# Designing a minibinder against the putative mono-oxygenase ydhR

The target is the bacterial putative mono-oxygenase ydhR.

Target sequence: MLHFPMQHGHAQPYSFFLLLQKGHSMLVSIVTFSLTQPWSVAQAQAVFESTAPKYLHRPGLLRKHYYIAEDGRRAGGIYFWQSRADADACYTDEWRATVTEKYGAAPEIFFAHTPVTVDNIQGAIEQAE

Starting binder sequence: QNDLDLSPSDFDALLQAEDAFLAVFQSPDGQLAAAGDGAARERHRVRILRALATLQDLFDNSTKPYVRRLIQRMMDVLNELLAQ

This is the structural model for those sequences.
């Protein structure tokens, strides 16, 4: 146990991966849009950047990666959530309507638990409790 | 940072820019133009020019650096299409 007392009223800063090493499980969601025509990487990046600020500081969202398939025909997001409830609070009927209009296709959402994570940037194997 | 401290009007500008930008790609005219349809090519060009005008107006009325950079990126993408 570290000997850093709570002298200044702030918790010590931790990386997401240090918190995850303490046995937190993450829920992953993969949102996919089958695009009606191919998007270039530049086009996709502009759209993703327009929406990214809405996800900054979103409760329970630990990390999000936007993606565009190499052939430009599928786009979406890979989300890492603290809980299913946090994800459900994001994926409302209003959200579904908005993103369907934006991408021209309804979202398909896959959910999975991540009970084991290998992180070679940090050199760690992280396991859920 | 101040760059990511977006006001409600900043978010509204992002939404309007996104809508203007996406309108170009939601039409089949770009694909039809690439296939040699001359009428579709002209409709596509007009649609790009309309989007550029809207984006320019949003850019001129935006002060937040993140918003201005995004709109500029959108205009750059559309100008590349227009040059084809």
């Amino acid at each position: 146990m570290l000997h850093f007392p709570m002298q200044h009223g702030h918790a010590q800063p931790y990386s997401f991966f240090l918190l995850l090493q303490k046995g937190h499980s993450m829920l992953v969601s993969i949102v996919t849009f089958s695009l009606t025509q191919p998007w270039s990487v530049a086009q996709a990046q502009a759209v993703f950047e327009s929406t990214a600020p809405k996800y900054l500081h979103r409760p329970g969202l630990l990390r999000k990666h936007y993606y565009i398939a190499e052939d430009g025909r599928r786009a979406g997001g890979i989300y890492f959530w603290q809980s299913r409830a946090d994800a459900d609070a994001c994926y409302t009927d209003e959200w579904r309507a908005t993103v369907t209009e934006k991408y021209g296709a309804a979202p398909e959402i896959f959910f999975a638990h991540t009970p084991v994570t290998v992180d070679n940037i940090q050199g760690a194997i992280e396991q859920a409790e | 940072q101040n760059d990511l401290d977006l006001s409600p009007s900043d978010f509204d500008a992002l939404l309007q820019a996104e809508d203007a930008f996406l309108a170009v790609f939601q039409s089949p005219d770009g694909q039809l133009a690439a296939a040699g349809d001359g009428a579709a090519r002209e409709r596509h060009r007009v649609r790009i020019l309309r989007a550029l005008a809207t984006l320019q107006d949003l850019f001129d009325n935006s002060t937040k650096p993140y918003v201005r950079r995004l709109i500029q990126r959108m205009m750059d993408v559309l100008n590349e299409l227009l040059a084809q």

All structures and outcomes described here are computed, and none has been measured in an experiment.

## Round 1. What does V77A do in binder helix 4?

V77A is expected to hurt, so the starting design remains the parent, the best design so far. Valine rests against target A42, whereas alanine finds no stable partner, probably because it is too short to reach.

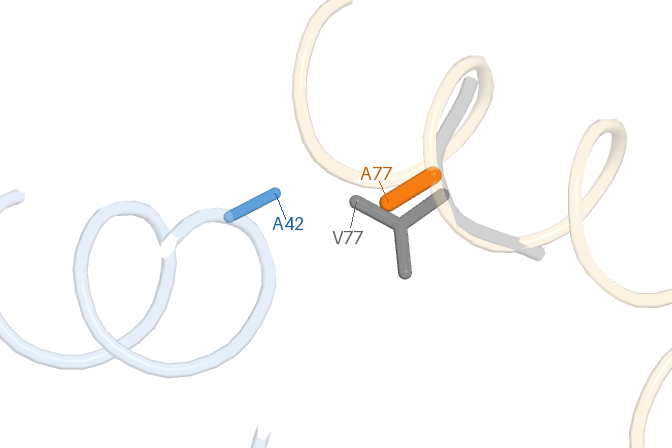
V77A near target A42, with the old side chain in gray, the new one in orange and the target in blue. Throughout, dashed lines are the polar contacts of just the one model drawn; the text goes by what most predictions agree on, which may be fewer bonds.

## Round 2. How does L70R fare on the same helix?

The modelled interface deteriorates. Leucine lies against target A46, E49 and S50, while arginine keeps only E49, forming a salt bridge with it. Binder E18 and R73 also lose packing against target K102 and E49, respectively. The new charge pair apparently cannot repay the lost fit.

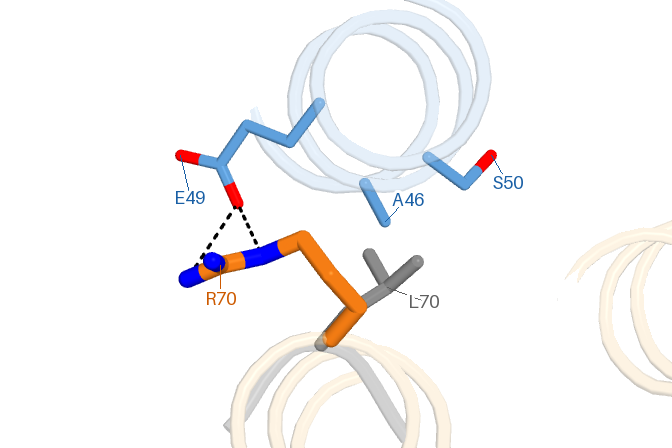
L70R beside target A46, E49 and S50.

## Round 3. What follows from F11I in helix 1?

F11I is expected to hurt badly. Phenylalanine covers target P53 and K54, but with isoleucine the binder cannot be placed reliably. A flat aromatic face likely suits the proline ring and lysine's carbon chain better than a short, branched group.

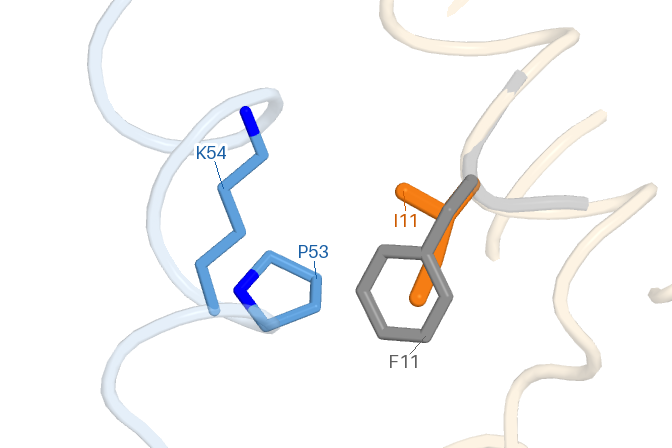
F11I with target P53 and K54.

## Round 4. Does Q31L in helix 2 matter?

Little changes, and the parent stays. Glutamine and leucine both lean on target Q37, suggesting that this contact does not need the binder's amide group.

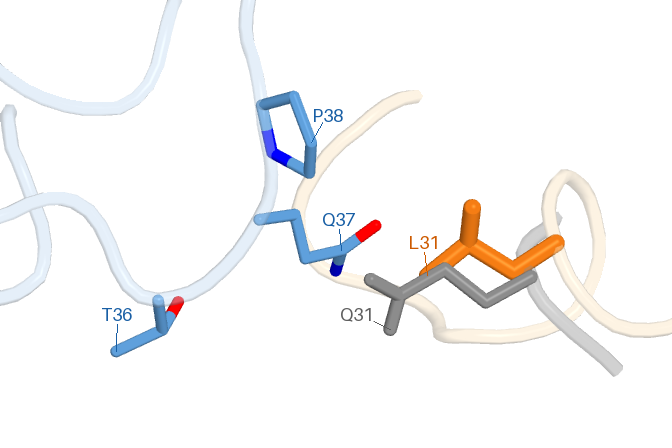
Q31L near target T36, Q37 and P38.

## Round 5. What happens with L14E in helix 1?

This mutation is expected to hurt. Leucine grazes target S50 and P53, and glutamate also brushes E49, where like charges may repel. Binder Q31 gains a hydrogen bond to target Q37, but binder L22 loses its packing against target W39 and V47.

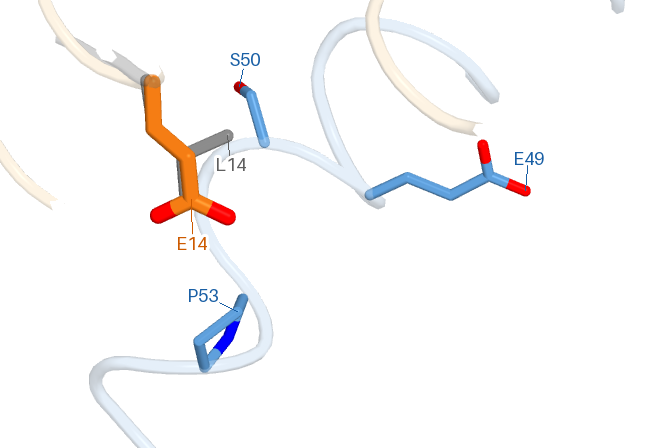
L14E alongside target E49, S50 and P53.

## Round 6. What is the effect of F25H in helix 1?

The modelled interface holds level, so F25H is not kept. Both rings lie against target Q43. A backbone hydrogen bond to target Q37 disappears, as does binder L22's contact with target V47. A new hydrogen bond from binder Q26 to the backbone of target K102 may compensate.

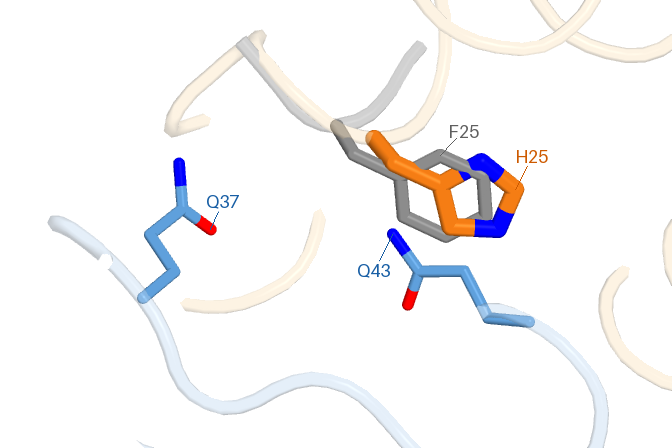
F25H with target Q37 and Q43.

## Round 7. How does L15D play out in helix 1?

The modelled interface improves, and L15D joins the parent. Leucine has no lasting contact, whereas aspartate forms salt bridges with target K54 and K102. Placing a negative charge near these lysines plausibly explains the gain. Binder E18 also switches its hydrogen bond from target S50 to Y103.

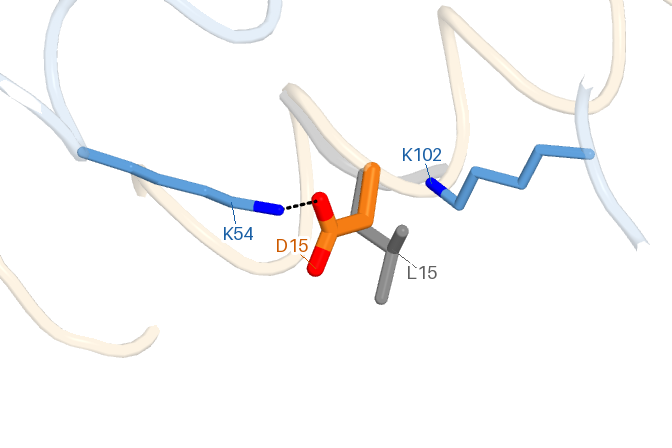
L15D with target K54 and K102.

## Round 8. What about E18Y, one turn further along?

E18Y is expected to hurt severely. Glutamate touches target S50, forms a salt bridge with K102 and hydrogen-bonds to Y103. Tyrosine yields no trustworthy model of the complex, so the cause is uncertain. Its hydroxyl-tipped ring may be hard to accommodate.

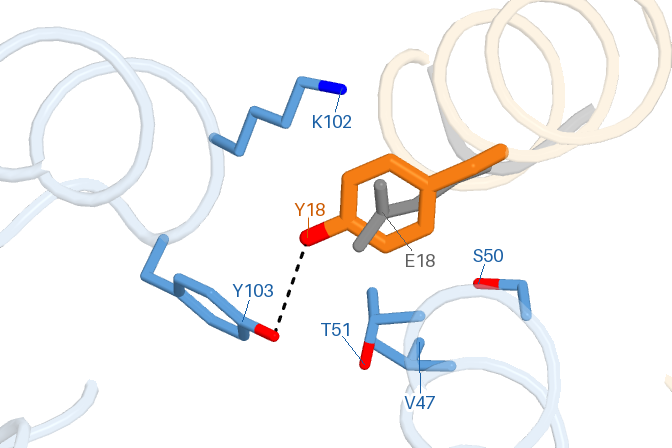
E18Y among target V47, S50, T51, K102 and Y103.

## Round 9. What does S27K do in the loop after helix 1?

The effect is negligible, and serine stays. It only skims target Q37, and lysine makes no persistent contact, so the added charge probably faces solvent.

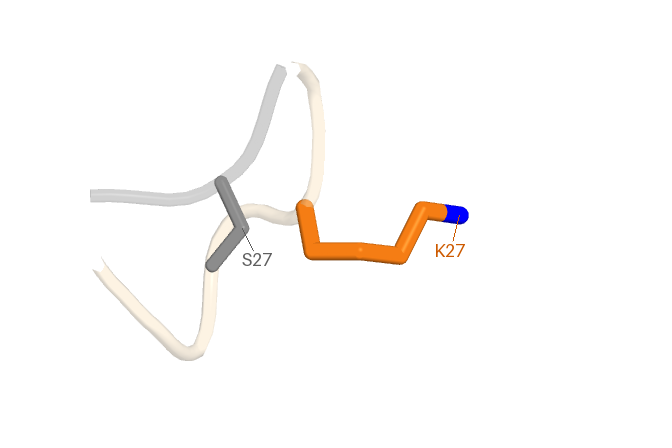
S27K, with no target residue near enough to draw.

## Round 10. How does D15I compare with the parent?

With D15I, the modelled interface deteriorates. This helix 1 position loses its salt bridges to target K54 and K102, and isoleucine finds no partner. Binder E18 moves its hydrogen bond from target Y103 back to S50, and binder Q31 gains one to target Q37. Aspartate, which is retained, outperforms both leucine and isoleucine, pointing to charge as the useful feature.

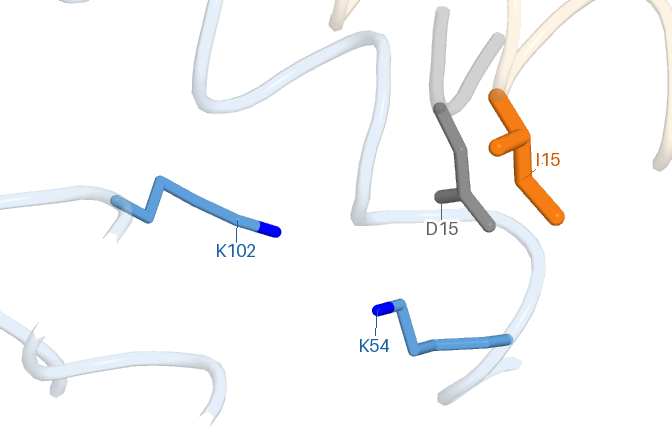
D15I with target K54 and K102.

## Round 11. Does the loop mutation S27L make a difference?

S27L is expected to be neutral and is set aside. A faint contact with target Q37 becomes a backbone hydrogen bond, yet neither lysine nor leucine shifts the outcome, so this position seems tolerant.

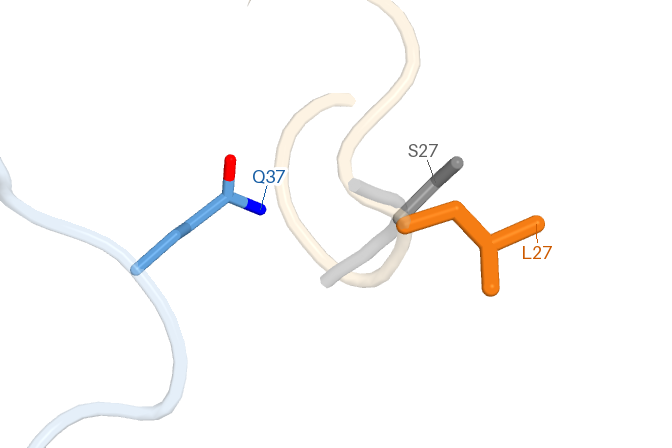
S27L next to target Q37.

## Round 12. What comes of Q31A in helix 2?

The result is about even, leaving the parent in place. Alanine scarcely reaches target Q37, where glutamine packs, while binder S27 gains a backbone hydrogen bond to that residue. The side chain at binder position 31 appears to contribute little.

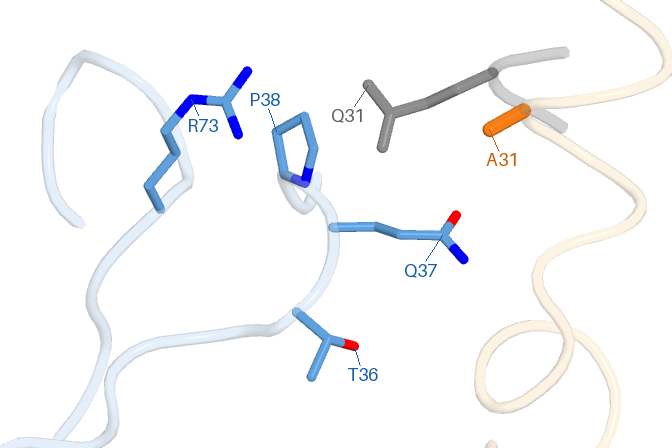
Q31A with nearby target residues, including T36, Q37 and P38.

## Round 13. What does L4I do in the N-terminal loop?

The modelled interface is no better or worse, and leucine stays. Either hydrophobic isomer meets target L56. Binder V77 gains contact with target Q43, while binder L14 and Q31 lose packing and binder Y66 loses its hydrogen bond to the target E49 backbone. Contacts can shift without changing the outcome.

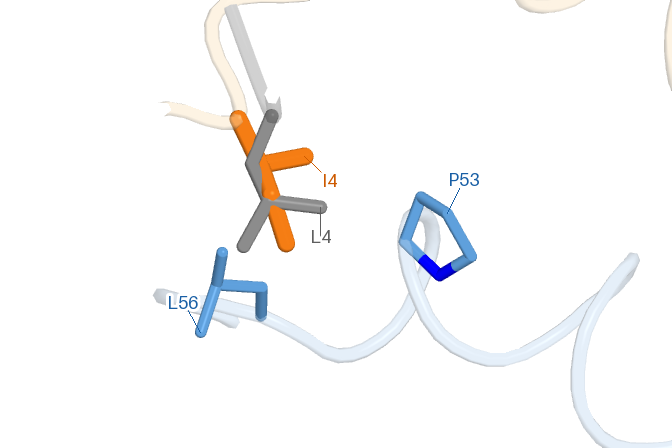
L4I near target P53 and L56.

## Round 14. How does L81E fare in helix 4?

L81E is expected to help and is carried forward. Leucine has no stable partner, and glutamate only brushes target Q43. Binder Q26 gains packing on target Y103, while binder E18, Q31 and R73 each lose some. These contacts do not readily explain the gain, though a polar residue may suit this edge of the interface.

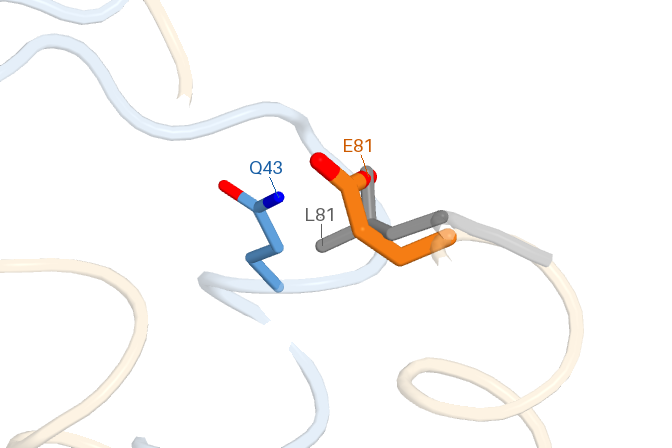
L81E beside target Q43.

## Round 15. What happens with E18F in helix 1?

The modelled interface holds steady, so the parent keeps glutamate. Phenylalanine gives up the salt bridge to target K102 and the hydrogen bond to Y103, but still lies against both and V47, and adds S50 and T51. Binder L22 and Q26 lose some packing.

The ring's broader contact may offset these losses. Since tyrosine differs only by a hydroxyl, that group is a suspect in round 8, although the parents also differ at position 81.

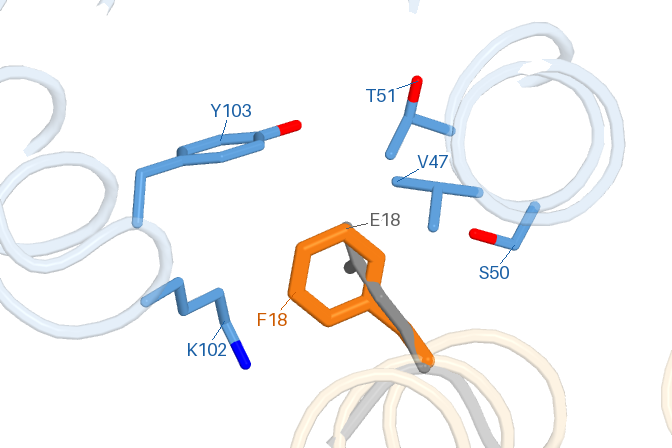
E18F among target V47, S50, T51, K102 and Y103.

## Round 16. What is the effect of L70Y in helix 4?

The modelled interface deteriorates sharply. In this parent leucine rests on target E49. Tyrosine reaches S50 as well, while binder Q26 loses contact with target Y103. Such small shifts do not account for so large a drop, but with arginine also faring poorly, room here may be limited.

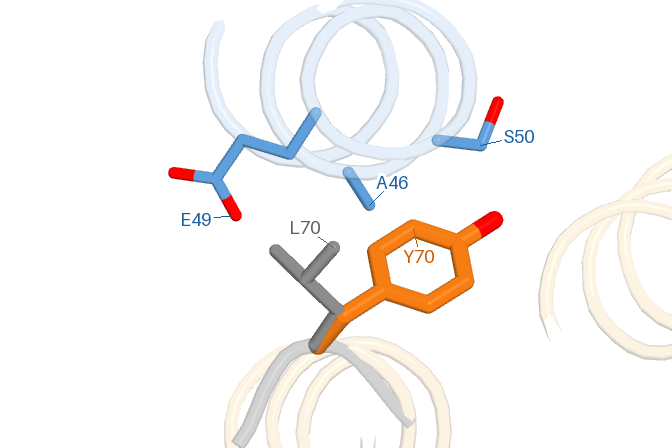
L70Y beside target A46, E49 and S50.

## Round 17. What follows from F25I in helix 1?

F25I is expected to help greatly, and it enters the parent. Isoleucine keeps the contact with target Q43 and adds W39. Binder Q26 shifts from target Y103 to W39, and binder E81 now hydrogen-bonds to target Q43. A compact, branched side chain seems to fit against the tryptophan better than the ring of phenylalanine or histidine.

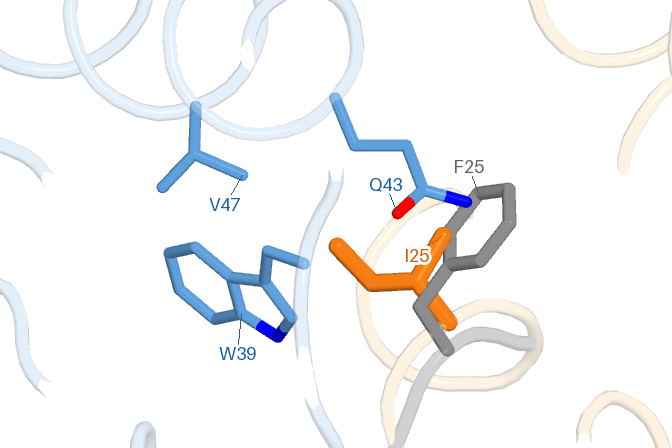
F25I with target W39, Q43 and V47.

## Round 18. Does P28Q in helix 2 matter?

No real change is expected, and proline remains. Glutamine settles against target Q37, which proline only grazes. As at binder positions 27 and 31, adjusting contact with this polar residue seems to count for little.

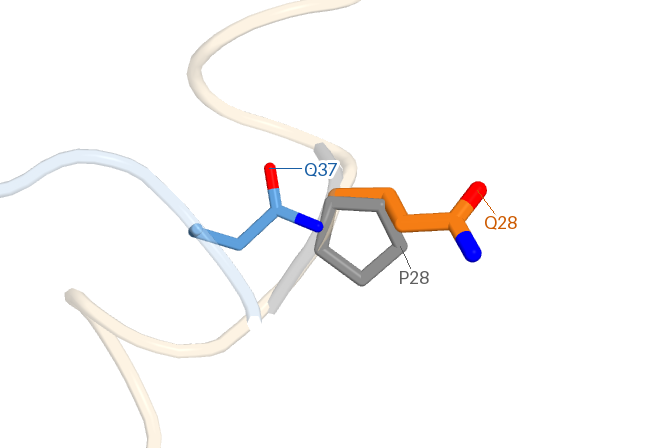
P28Q next to target Q37.

## Round 19. What does R73Q do in helix 4?

R73Q comes out roughly level and is not adopted. Arginine lies along target Q45, A46 and E49, forming a salt bridge with the last. Glutamine keeps A46 and hydrogen-bonds to E49, which may be an adequate substitute. Binder V77 gains contact with target Q43, while binder L14, Y66 and L70 lose some contact.

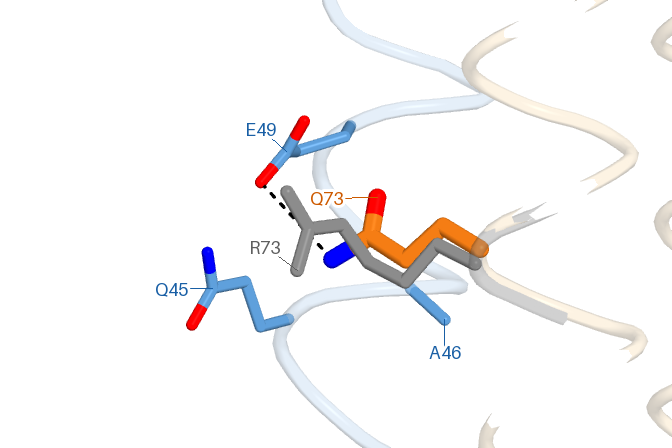
R73Q alongside target Q45, A46 and E49.

## What this target wants from a binder

The best design comes from round 17 and carries L15D, F25I and L81E. Its interface is predicted with confidence and improves greatly on the start.

Final sequence: QNDLDLSPSDFDALDQAEDAFLAVIQSPDGQLAAAGDGAARERHRVRILRALATLQDLFDNSTKPYVRRLIQRMMDVLNEELAQ

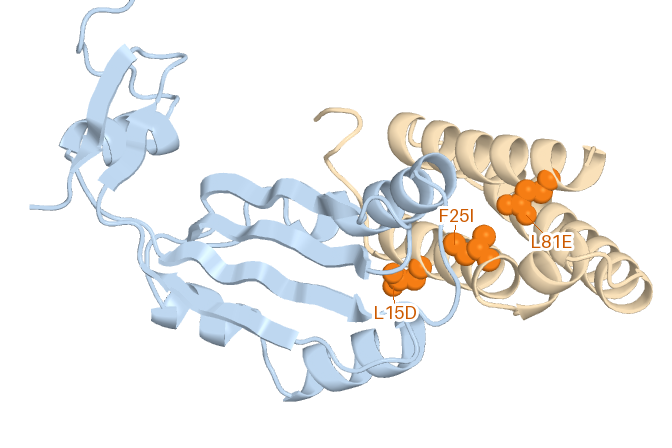
The final complex, with the target in pale blue, the binder in pale orange and side chains that differ from the start as orange spheres.

The predictions favor a closely fitted hydrophobic core on binder helices 1 and 4. It includes aromatic F11 against target P53 and K54, branched I25 against target W39 and Q43, medium-sized L70 against target A46, E49 and S50, and V77 reaching target A42. Binder F21, L22, Y66 and M74 add packing, though no round tests them.

Around this core, they favor acidic side chains, with binder D15 pairing with target K54 and binder E81 hydrogen-bonding to target Q43. Binder E18 and D19 pair with target K102, although phenylalanine serves about as well at 18. Binder positions 4, 27, 28, 31 and 73 tolerate the mutations tried.

In the binder, the predictions argue against shrinking F11 or V77, placing arginine or tyrosine at 70, and using tyrosine at 18, glutamate at 14 or an aliphatic side chain at 15.